The binder covered a largely nonpolar surface of its target, a VapC family toxin from a type II toxin-antitoxin system of the Terrabacteria group. Helices supplied a leucine and several alanines, a short loop added a glycine, a methionine and a proline, and polar and charged side chains completed the site. The binder was a nanobody (VHH) of 112 residues. Every structure and effect described here came from computational assessment of the interface rather than from measurement.

Target sequence: MSKWVLDASALLVLLNREPGSDKVEEALAKGASVTAVNLSEVVAKLNDAGMPEQAIRQALGALPMTVVDFDEDLAYRAGLLRQATRGAGLSLGDRACLALAQRTGVAALTADRGWTTLKVNVSVRAVR

Starting nanobody sequence: EVQLVESGGGLVQAGGSLRLSCVASGIAIDEITPAWYRQPPGNERDWVATILGDQQLYADSVKGRFTVSRDNAKNTLYLQMNSLEPEDTATYYCWDFKTKIWGQGTLVTVSS

Computed backbone of the complex, before any changes:
């Protein structure tokens, strides 16, 4: 019933077993989506640390999440979010996450507490 | 100073078993993402196994035969190698993805 959109930081909290990982696990169990842009950010972070592609695919493939393409509709939504989020310095990936949450009407889950103060029409939760 | 020190290598007959140890110092093993790699003679280092969070990840060539584990109290990463084959002959290295530190390696030779 309830669904979540995860950003890259939330996924990394789970993968690294950082504080807050249990909330990410709970979100996955209830149904979670991630944009392909945010997936790419996680892949890049793990690969930069030296993790080989085979290990990355195993780690991410084990997560019960839906990967959502970054389509034209999300591109417009993410672009239009830039003005409202300019002061917070959000990346394209951050705005892609918020755009998907906006489109689907569900909450975004992030490790970035700064998102909770954004003046956007998206419910945001921090992993703590 | 962070260090990873491997041990437990040696000569073993095909079908045999061997357990490798990697002792970490200067950092806690549960605060890093440790892995085993191996370098067969004349070849590049190949990934073998990783502990990422609570997940144990394996290369296809060792899945079902090797088990990676850690003991936080001993600050040690282990690789239990069963059903060894001559193709498993290699120098085995401990690696940490977060600190990007290699150990010195321990040689495993599997004879037919």
């Amino acid at each position: 019933m309830s669904k979540w959109v995860l950003d890259a930081s939330a996924l990394l909290v789970l993968l690294n077993r950082e504080p807050g990982s249990d909330k990410v696990e709970e979100a996955l169990a209830k149904g979670a989506s991630v944009t392909a842009v945010n997936l790419s950010e996680v892949v890049a972070k793990l690969n930069d640390a030296g993790m080989p592609e085979q290990a990355i695919r195993q780690a991410l493939g084990a997560l019960p999440m839906t990967v959502v393409d970054f389509d034209e509709d999300l591109a417009y939504r993410a672009g239009l979010l830039r003005q409202a989020t300019r002061g917070a310095g959000l990346s394209l990936g951050d705005r892609a996450c918020l755009a998907l949450a906006q489109r689907t009407g569900v909450a975004a889950l992030t490790a970035d507490r700064g998102w909770t103060t954004l003046k956007v029409n998206v419910s945001v939760r921090a992993v703590r | 100073e962070v260090q990873l020190v491997e041990s437990g290598g040696g000569l073993v007959q095909a079908g045999g078993s061997l357990r490798l140890s990697c002792v970490a110092s200067g950092i806690a093993i549960d605060e890093i993402t440790p892995a085993w790699y191996r370098q067969p003679p004349g070849n590049e280092r190949d990934w073998v196994a990783t502990i990422l969070g609570d997940q144990q990840l394996y290369a296809d060539s060792v899945k079902g035969r090797f088990t990676v584990s850690r003991d936080n109290a001993k600050n040690t990463l282990y690789l239990q190698m069963n059903s060894l084959e001559p193709e498993d002959t290699a120098t085995y290295y401990c690696w940490d993805f977060k600190t990007k530190i290699w150990g010195q390696g321990t040689l495993v030779t599997v004879s037919s």

Residues were numbered sequentially along each chain, not by an antibody scheme. In the binder's CDR2 loop, Leu52 rested against target Leu15 and Met51, Asp54 formed a salt bridge with target Arg17, and Leu57 lay across target Ala55, Gln58 and Ala59. From CDR3, Phe97 covered target Gly50 and Met51, and Lys100 met target Ala49. Framework Trp47 sat against target Pro52, Gln54 and Ala55. Each round applied one or two swaps to the best design so far, called the reference, and was judged against it.

## Round 1: Q55Y and K98L

Binder Gln55 in CDR2 grazed target Leu15, Gln58, Ala59 and Ala62, while Lys98 in CDR3 only just reached target Asn16. Together, Q55Y and K98L were predicted to be damaging, and the starting design remained the reference. The variant could not be placed on the target reliably, so its contacts were unknown. A tyrosine ring may have crowded the site, but the pairing left the cause open.

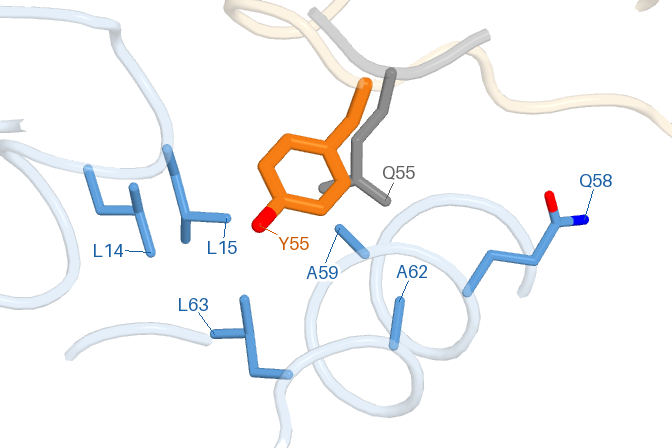
Q55Y beside target Leu14, Leu15, Gln58, Ala59, Ala62 and Leu63, with the old side chain in gray, the new one in orange and target residues in blue. Here and below, any dashes link polar atoms that lie close in one sampled model; only those that persist from model to model count as bonds in the text.

## Round 2: I32M

The swap I32M replaced a CDR1 isoleucine that had no consistent contact with the target. It was predicted to stabilize the complex, and the variant became the reference. Met32 made no lasting contact either, so the interface offered no direct explanation. An unbranched, more flexible side chain may have let the loop settle differently.

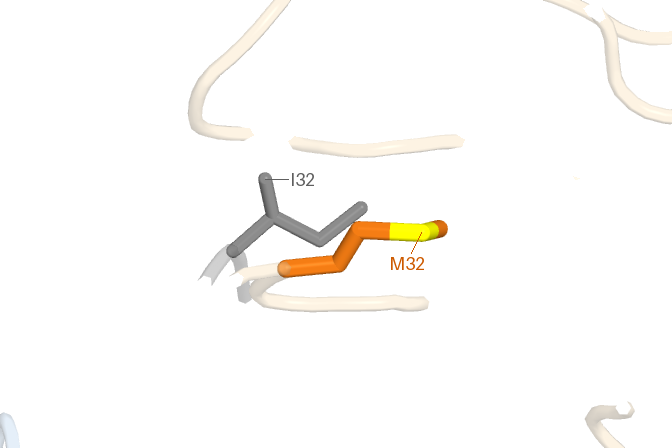
I32M in the binder, with no target residue near enough to be drawn.

## Round 3: F97Y and K100P

In CDR3, Phe97 lay over target Gly50, Met51 and Pro52, and Lys100 brushed target Asp48 and Ala49. The combination of F97Y and K100P was predicted to destabilize the complex and was dropped. Tyr97 leaned on target Ala49 instead of the loop, and Pro100 had no persistent partner. Elsewhere, binder Tyr37 gained a hydrogen bond to the backbone of target Gly50, and binder Trp95 met target Ala49 and Gly50. These additions apparently did not make up for the ring leaving Met51, or for any constraint that proline placed on CDR3.

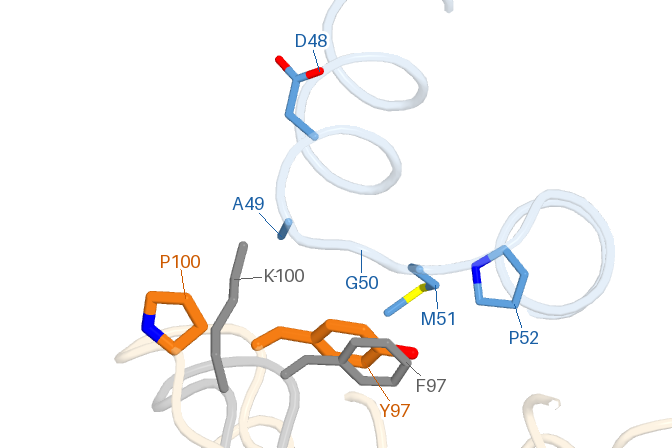
F97Y and K100P with target Asp48, Ala49, Gly50, Met51 and Pro52.

## Round 4: L52N and D54V

Binder Leu52 touched target Leu15 and Met51. Binder Asp54 lay against target Arg17 and paired with its charge, though it was also near the negative Glu25 of the target. L52N with D54V was predicted to be severely damaging, and the reference stood. No dependable binding arrangement emerged. The swaps put a polar amide at a hydrophobic contact and removed a salt bridge, and either change could have been responsible.

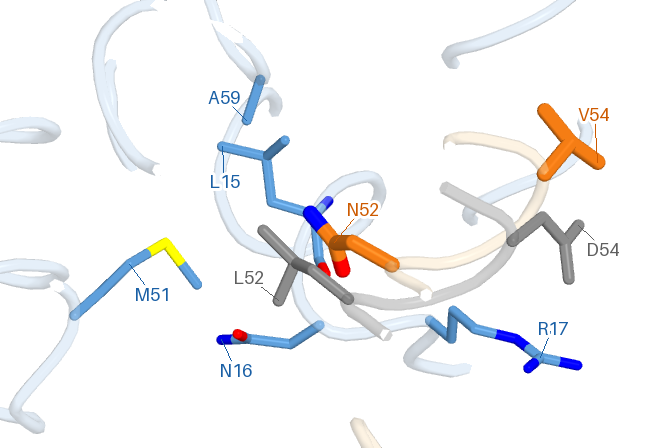
L52N and D54V with target Leu15, Asn16, Arg17, Met51 and Ala59.

## Round 5: L57W

L57W changed the CDR2 leucine that lay along a target helix at Ala55, Gln58 and Ala59. This swap was predicted to destabilize the complex greatly and was not kept. The position of the variant on the target was uncertain. Small alanines let a partner approach a helix closely, so the large, rigid indole probably could not fit where leucine had.

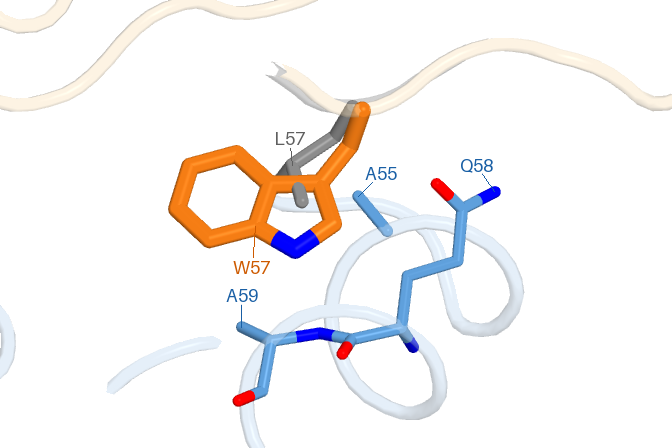
L57W laid onto the earlier design's pose, beside target Ala55, Gln58 and Ala59.

## Round 6: D54K and Y58D

Binder Asp54 held the salt bridge to target Arg17, and binder Tyr58 made a backbone hydrogen bond to target Gln58. Introducing D54K and Y58D was predicted to be highly damaging, so neither was retained. Lys54 lost Arg17 and only skimmed target Glu25, while Asp58 preserved the backbone bond. Binder Gln55 also ceased to rest on target Ala59. Losing an ion pair without gaining another was a plausible cause, although the new charge at position 58 may have contributed.

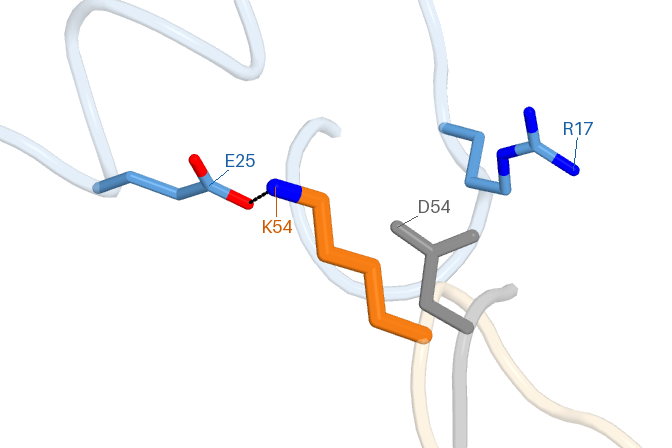
D54K with target Arg17 and Glu25.

## Round 7: L57Y

Binder Leu57, in contact with target Ala55, Gln58 and Ala59, was exchanged for tyrosine. L57Y was predicted to destabilize the complex sharply, and leucine stayed. No trustworthy placement was found for the variant. Taken with the tryptophan result, this suggested that the helix face suited a compact aliphatic side chain better than a broad aromatic one.

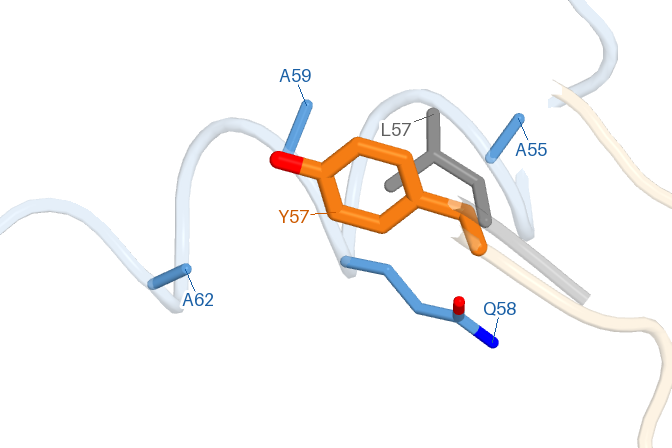
L57Y with target Ala55, Gln58, Ala59 and Ala62.

## Round 8: E31S and Y58P

Glu31 in CDR1 had no regular partner on the target, whereas binder Tyr58 bonded through its backbone to target Gln58. E31S and Y58P were jointly predicted to be advantageous, and both entered the reference. Pro58 kept the hydrogen bond, and framework Asp60 came to rest against target Gln54. A bond made by the main chain can survive a change of side chain, which probably explained why proline was accommodated. The gain could not be assigned to either swap alone.

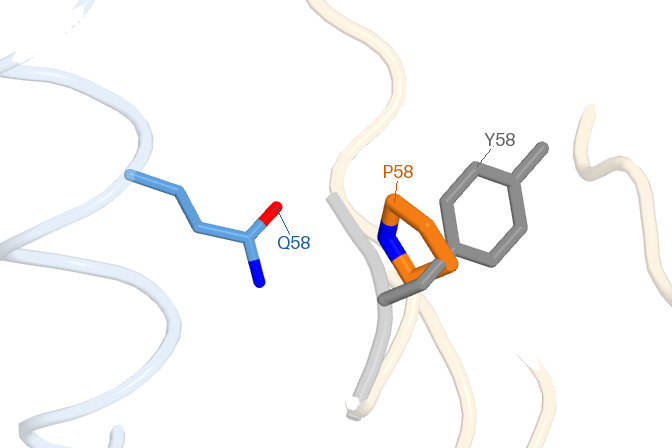
Y58P with target Gln58.

## Round 9: D30S and P58Y

D30S replaced a CDR1 aspartate without sustained target contact, and P58Y restored tyrosine where proline had made the backbone bond to target Gln58. The pair was predicted to stabilize the complex and was carried forward. Ser30 did not engage the target, and Tyr58 retained the bond. Binder Asp60 no longer leaned on target Gln54, and binder Asp54 was no longer close to target Glu25, which may have eased repulsion. With position 58 back to tyrosine, the net gain over rounds 8 and 9 belonged to the two serines, perhaps because they removed negative charge from CDR1.

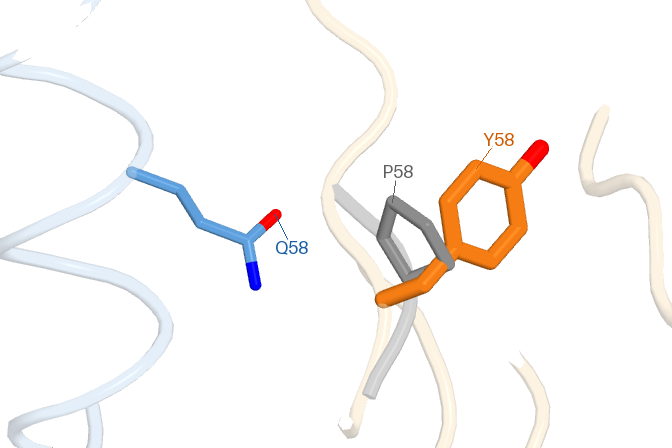
P58Y with target Gln58.

## Round 10: L52E

L52E placed a carboxylate where binder Leu52 had met target Leu15 and Met51. The swap was predicted to be very damaging and left the reference unchanged. The variant had no well-defined position on the target. Burying a charge against nonpolar side chains, with no counter-charge to replace the lost water, was the likely penalty.

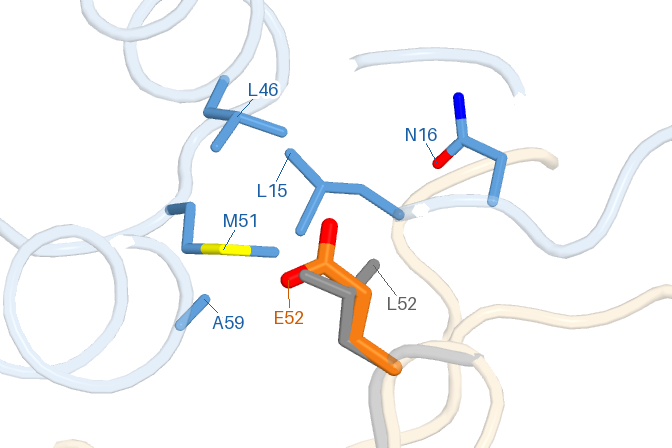
L52E laid onto the earlier design's pose, among target Leu15, Asn16, Leu46, Met51 and Ala59.

## Round 11: L52F and F97Y

Binder Leu52 and Phe97 both touched target Met51, with the former also on target Leu15 and the latter on target Gly50. L52F combined with F97Y was predicted to destabilize the complex strongly, and the variant was set aside. Phe52 kept the leucine's partners and added target Leu46 and Ala59, while Tyr97 stayed on Gly50 and Met51. These contacts did not explain the loss. The ring at position 52 may have strained the fit, or the hydroxyl at position 97 may have been poorly accommodated.

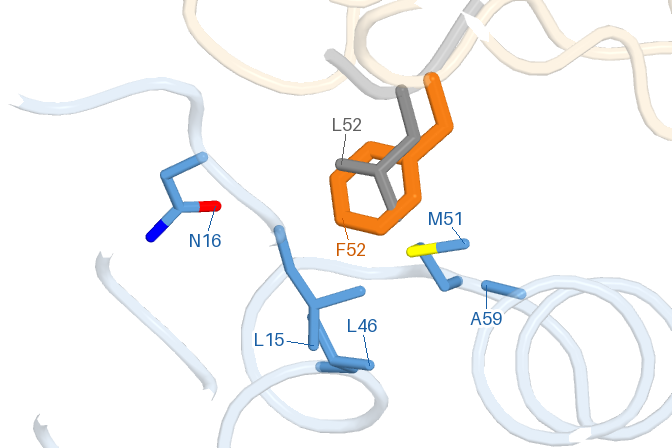
L52F with target Leu15, Asn16, Leu46, Met51 and Ala59.

## Round 12: Y58R and F97M

Binder Tyr58 supplied the backbone bond to target Gln58, and binder Phe97 covered target Gly50 and Met51. Y58R and F97M were predicted to be damaging as a pair and were not adopted. Arg58 maintained the bond, while Met97 touched target Ala49 and Met51. Binder Leu57 gained contact with target Met51 and binder Trp95 with target Gly50, but binder Gln55 no longer lay against target Ala59. A flat ring may have covered the glycine better than a flexible chain did, although an effect of the arginine could not be excluded.

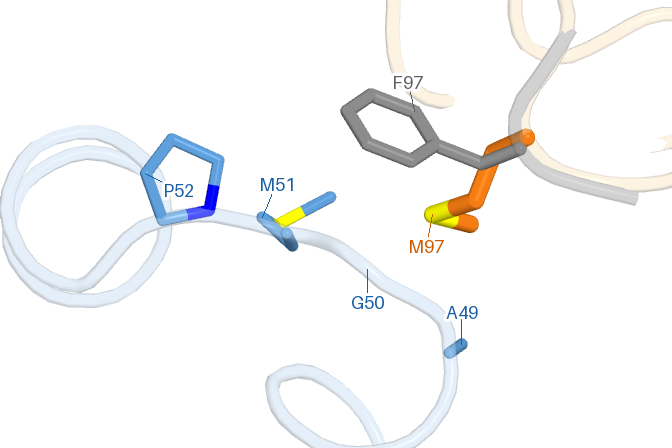
F97M with target Ala49, Gly50, Met51 and Pro52.

## Round 13: T33M and D54R

Thr33 in CDR1 made only glancing contact with target Met51, and binder Asp54 was paired with target Arg17. T33M with D54R was predicted to be tolerated, leaving the complex essentially as stable as before, and the reference was kept. Met33 settled against Met51, and binder Phe97 reached target Ala49. Arg54 lay against the like-charged Arg17 but formed salt bridges with target Asp22 and Glu25. Unlike lysine in round 6, arginine had found substitute ion pairs, which, along with the methionine contact, may have offset the repulsion.

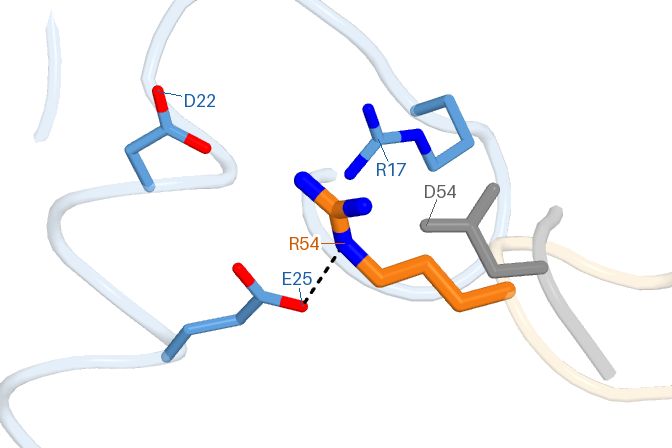
D54R with target Arg17, Asp22 and Glu25.

## Round 14: L52W and Q55V

Binder Leu52 sat against target Leu15 and Met51. In this reference, binder Gln55 rested on target Ala59 and hydrogen-bonded to its backbone. L52W and Q55V were predicted to destabilize the complex severely and were discarded. The modelled arrangement was too uncertain to yield contacts. Tryptophan was probably too large for the site, and valine could not make a side-chain hydrogen bond, but the two effects were not separable.

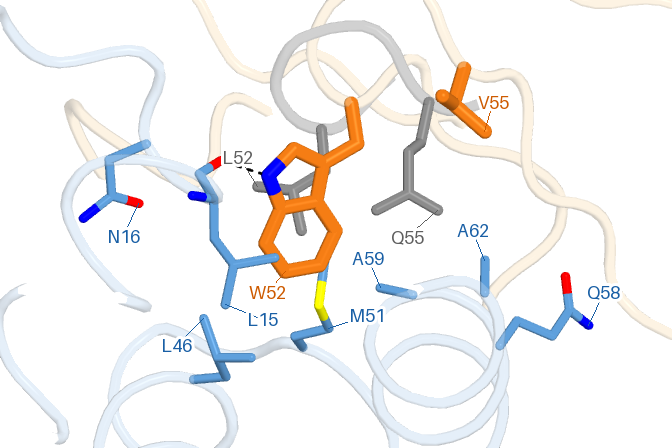
L52W and Q55V with target Leu15, Asn16, Leu46, Met51, Gln58, Ala59 and Ala62.

## Round 15: L57R and F97R

L57R altered the binder leucine on target Ala55, Gln58 and Ala59, and F97R altered the ring on target Gly50 and Met51. These swaps were predicted to be heavily damaging, and the reference held. The variant adopted no reliable orientation on the target. Long, charged side chains presumably matched these mostly nonpolar patches poorly, though neither swap was tested alone.

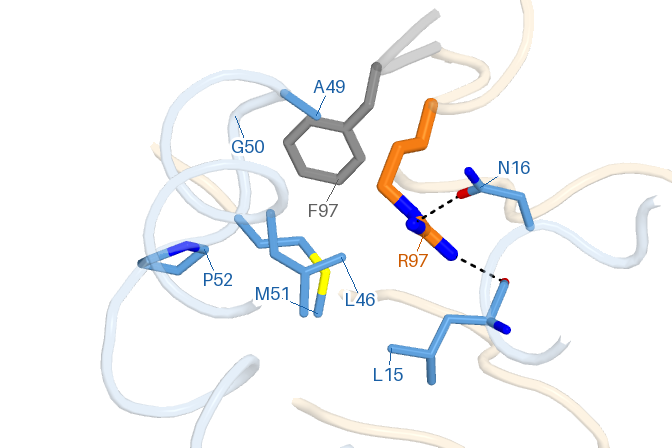
F97R with target Leu15, Asn16, Leu46, Ala49, Gly50, Met51 and Pro52.

## Round 16: L52Q

L52Q put a neutral amide in place of the binder leucine that touched target Leu15 and Met51. It was predicted to destabilize the complex and was not taken up. Gln52 traded those nonpolar contacts for a hydrogen bond to the backbone of target Leu15, and binder Asp54 again lay near target Glu25. The new bond and the absence of charge may have made glutamine less costly than glutamate, without replacing the hydrophobic fit of leucine.

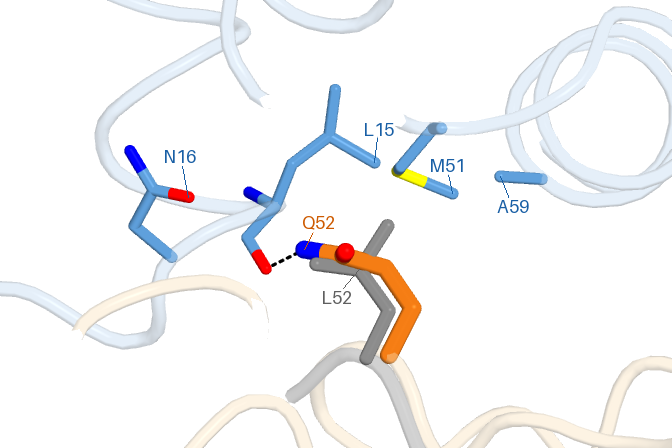
L52Q with target Leu15, Asn16, Met51 and Ala59.

## The resulting design and the target's preferences

The best design was the one from round 9: EVQLVESGGGLVQAGGSLRLSCVASGIAISSMTPAWYRQPPGNERDWVATILGDQQLYADSVKGRFTVSRDNAKNTLYLQMNSLEPEDTATYYCWDFKTKIWGQGTLVTVSS

It differed from the start by D30S, E31S and I32M, and was predicted to form a far more stable complex, with a confidently modelled interface. None of these CDR1 residues held a steady contact with the target, so their benefit was presumably indirect. The main starting contacts persisted. Alongside them were hydrogen bonds between the backbones of binder Gly53 and target Leu15, from binder Gln55 to the backbone of target Ala59, and from the backbone of binder Asp60 to target Gln54.

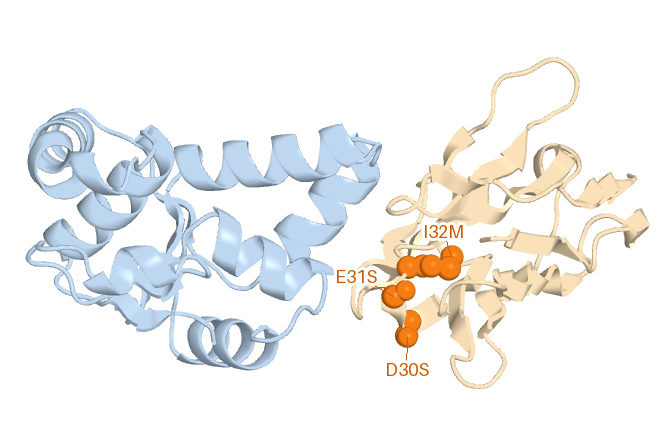
The whole final complex, with the target in pale blue, the binder in pale orange and the side chains changed by D30S, E31S and I32M as orange spheres.

The predictions favored an interface carried by binder Leu52, Leu57 and Phe97, supported by Trp47, which was never varied. Single swaps gave the clearest evidence at positions 52 and 57, where a medium-sized aliphatic side chain was preferred. Phenylalanine appeared best at position 97, glutamine at position 55 and a residue able to form a salt bridge at position 54, although all these positions were changed only in pairs. Position 58 bonded through its backbone and seemed less dependent on its side chain. In CDR1, the predictions favored serines over acidic residues at positions 30 and 31, and methionine at position 32. They argued against polar or charged residues at position 52 and aromatic rings at position 57 and, less directly, against rings at position 52 and arginine over the target's nonpolar patches.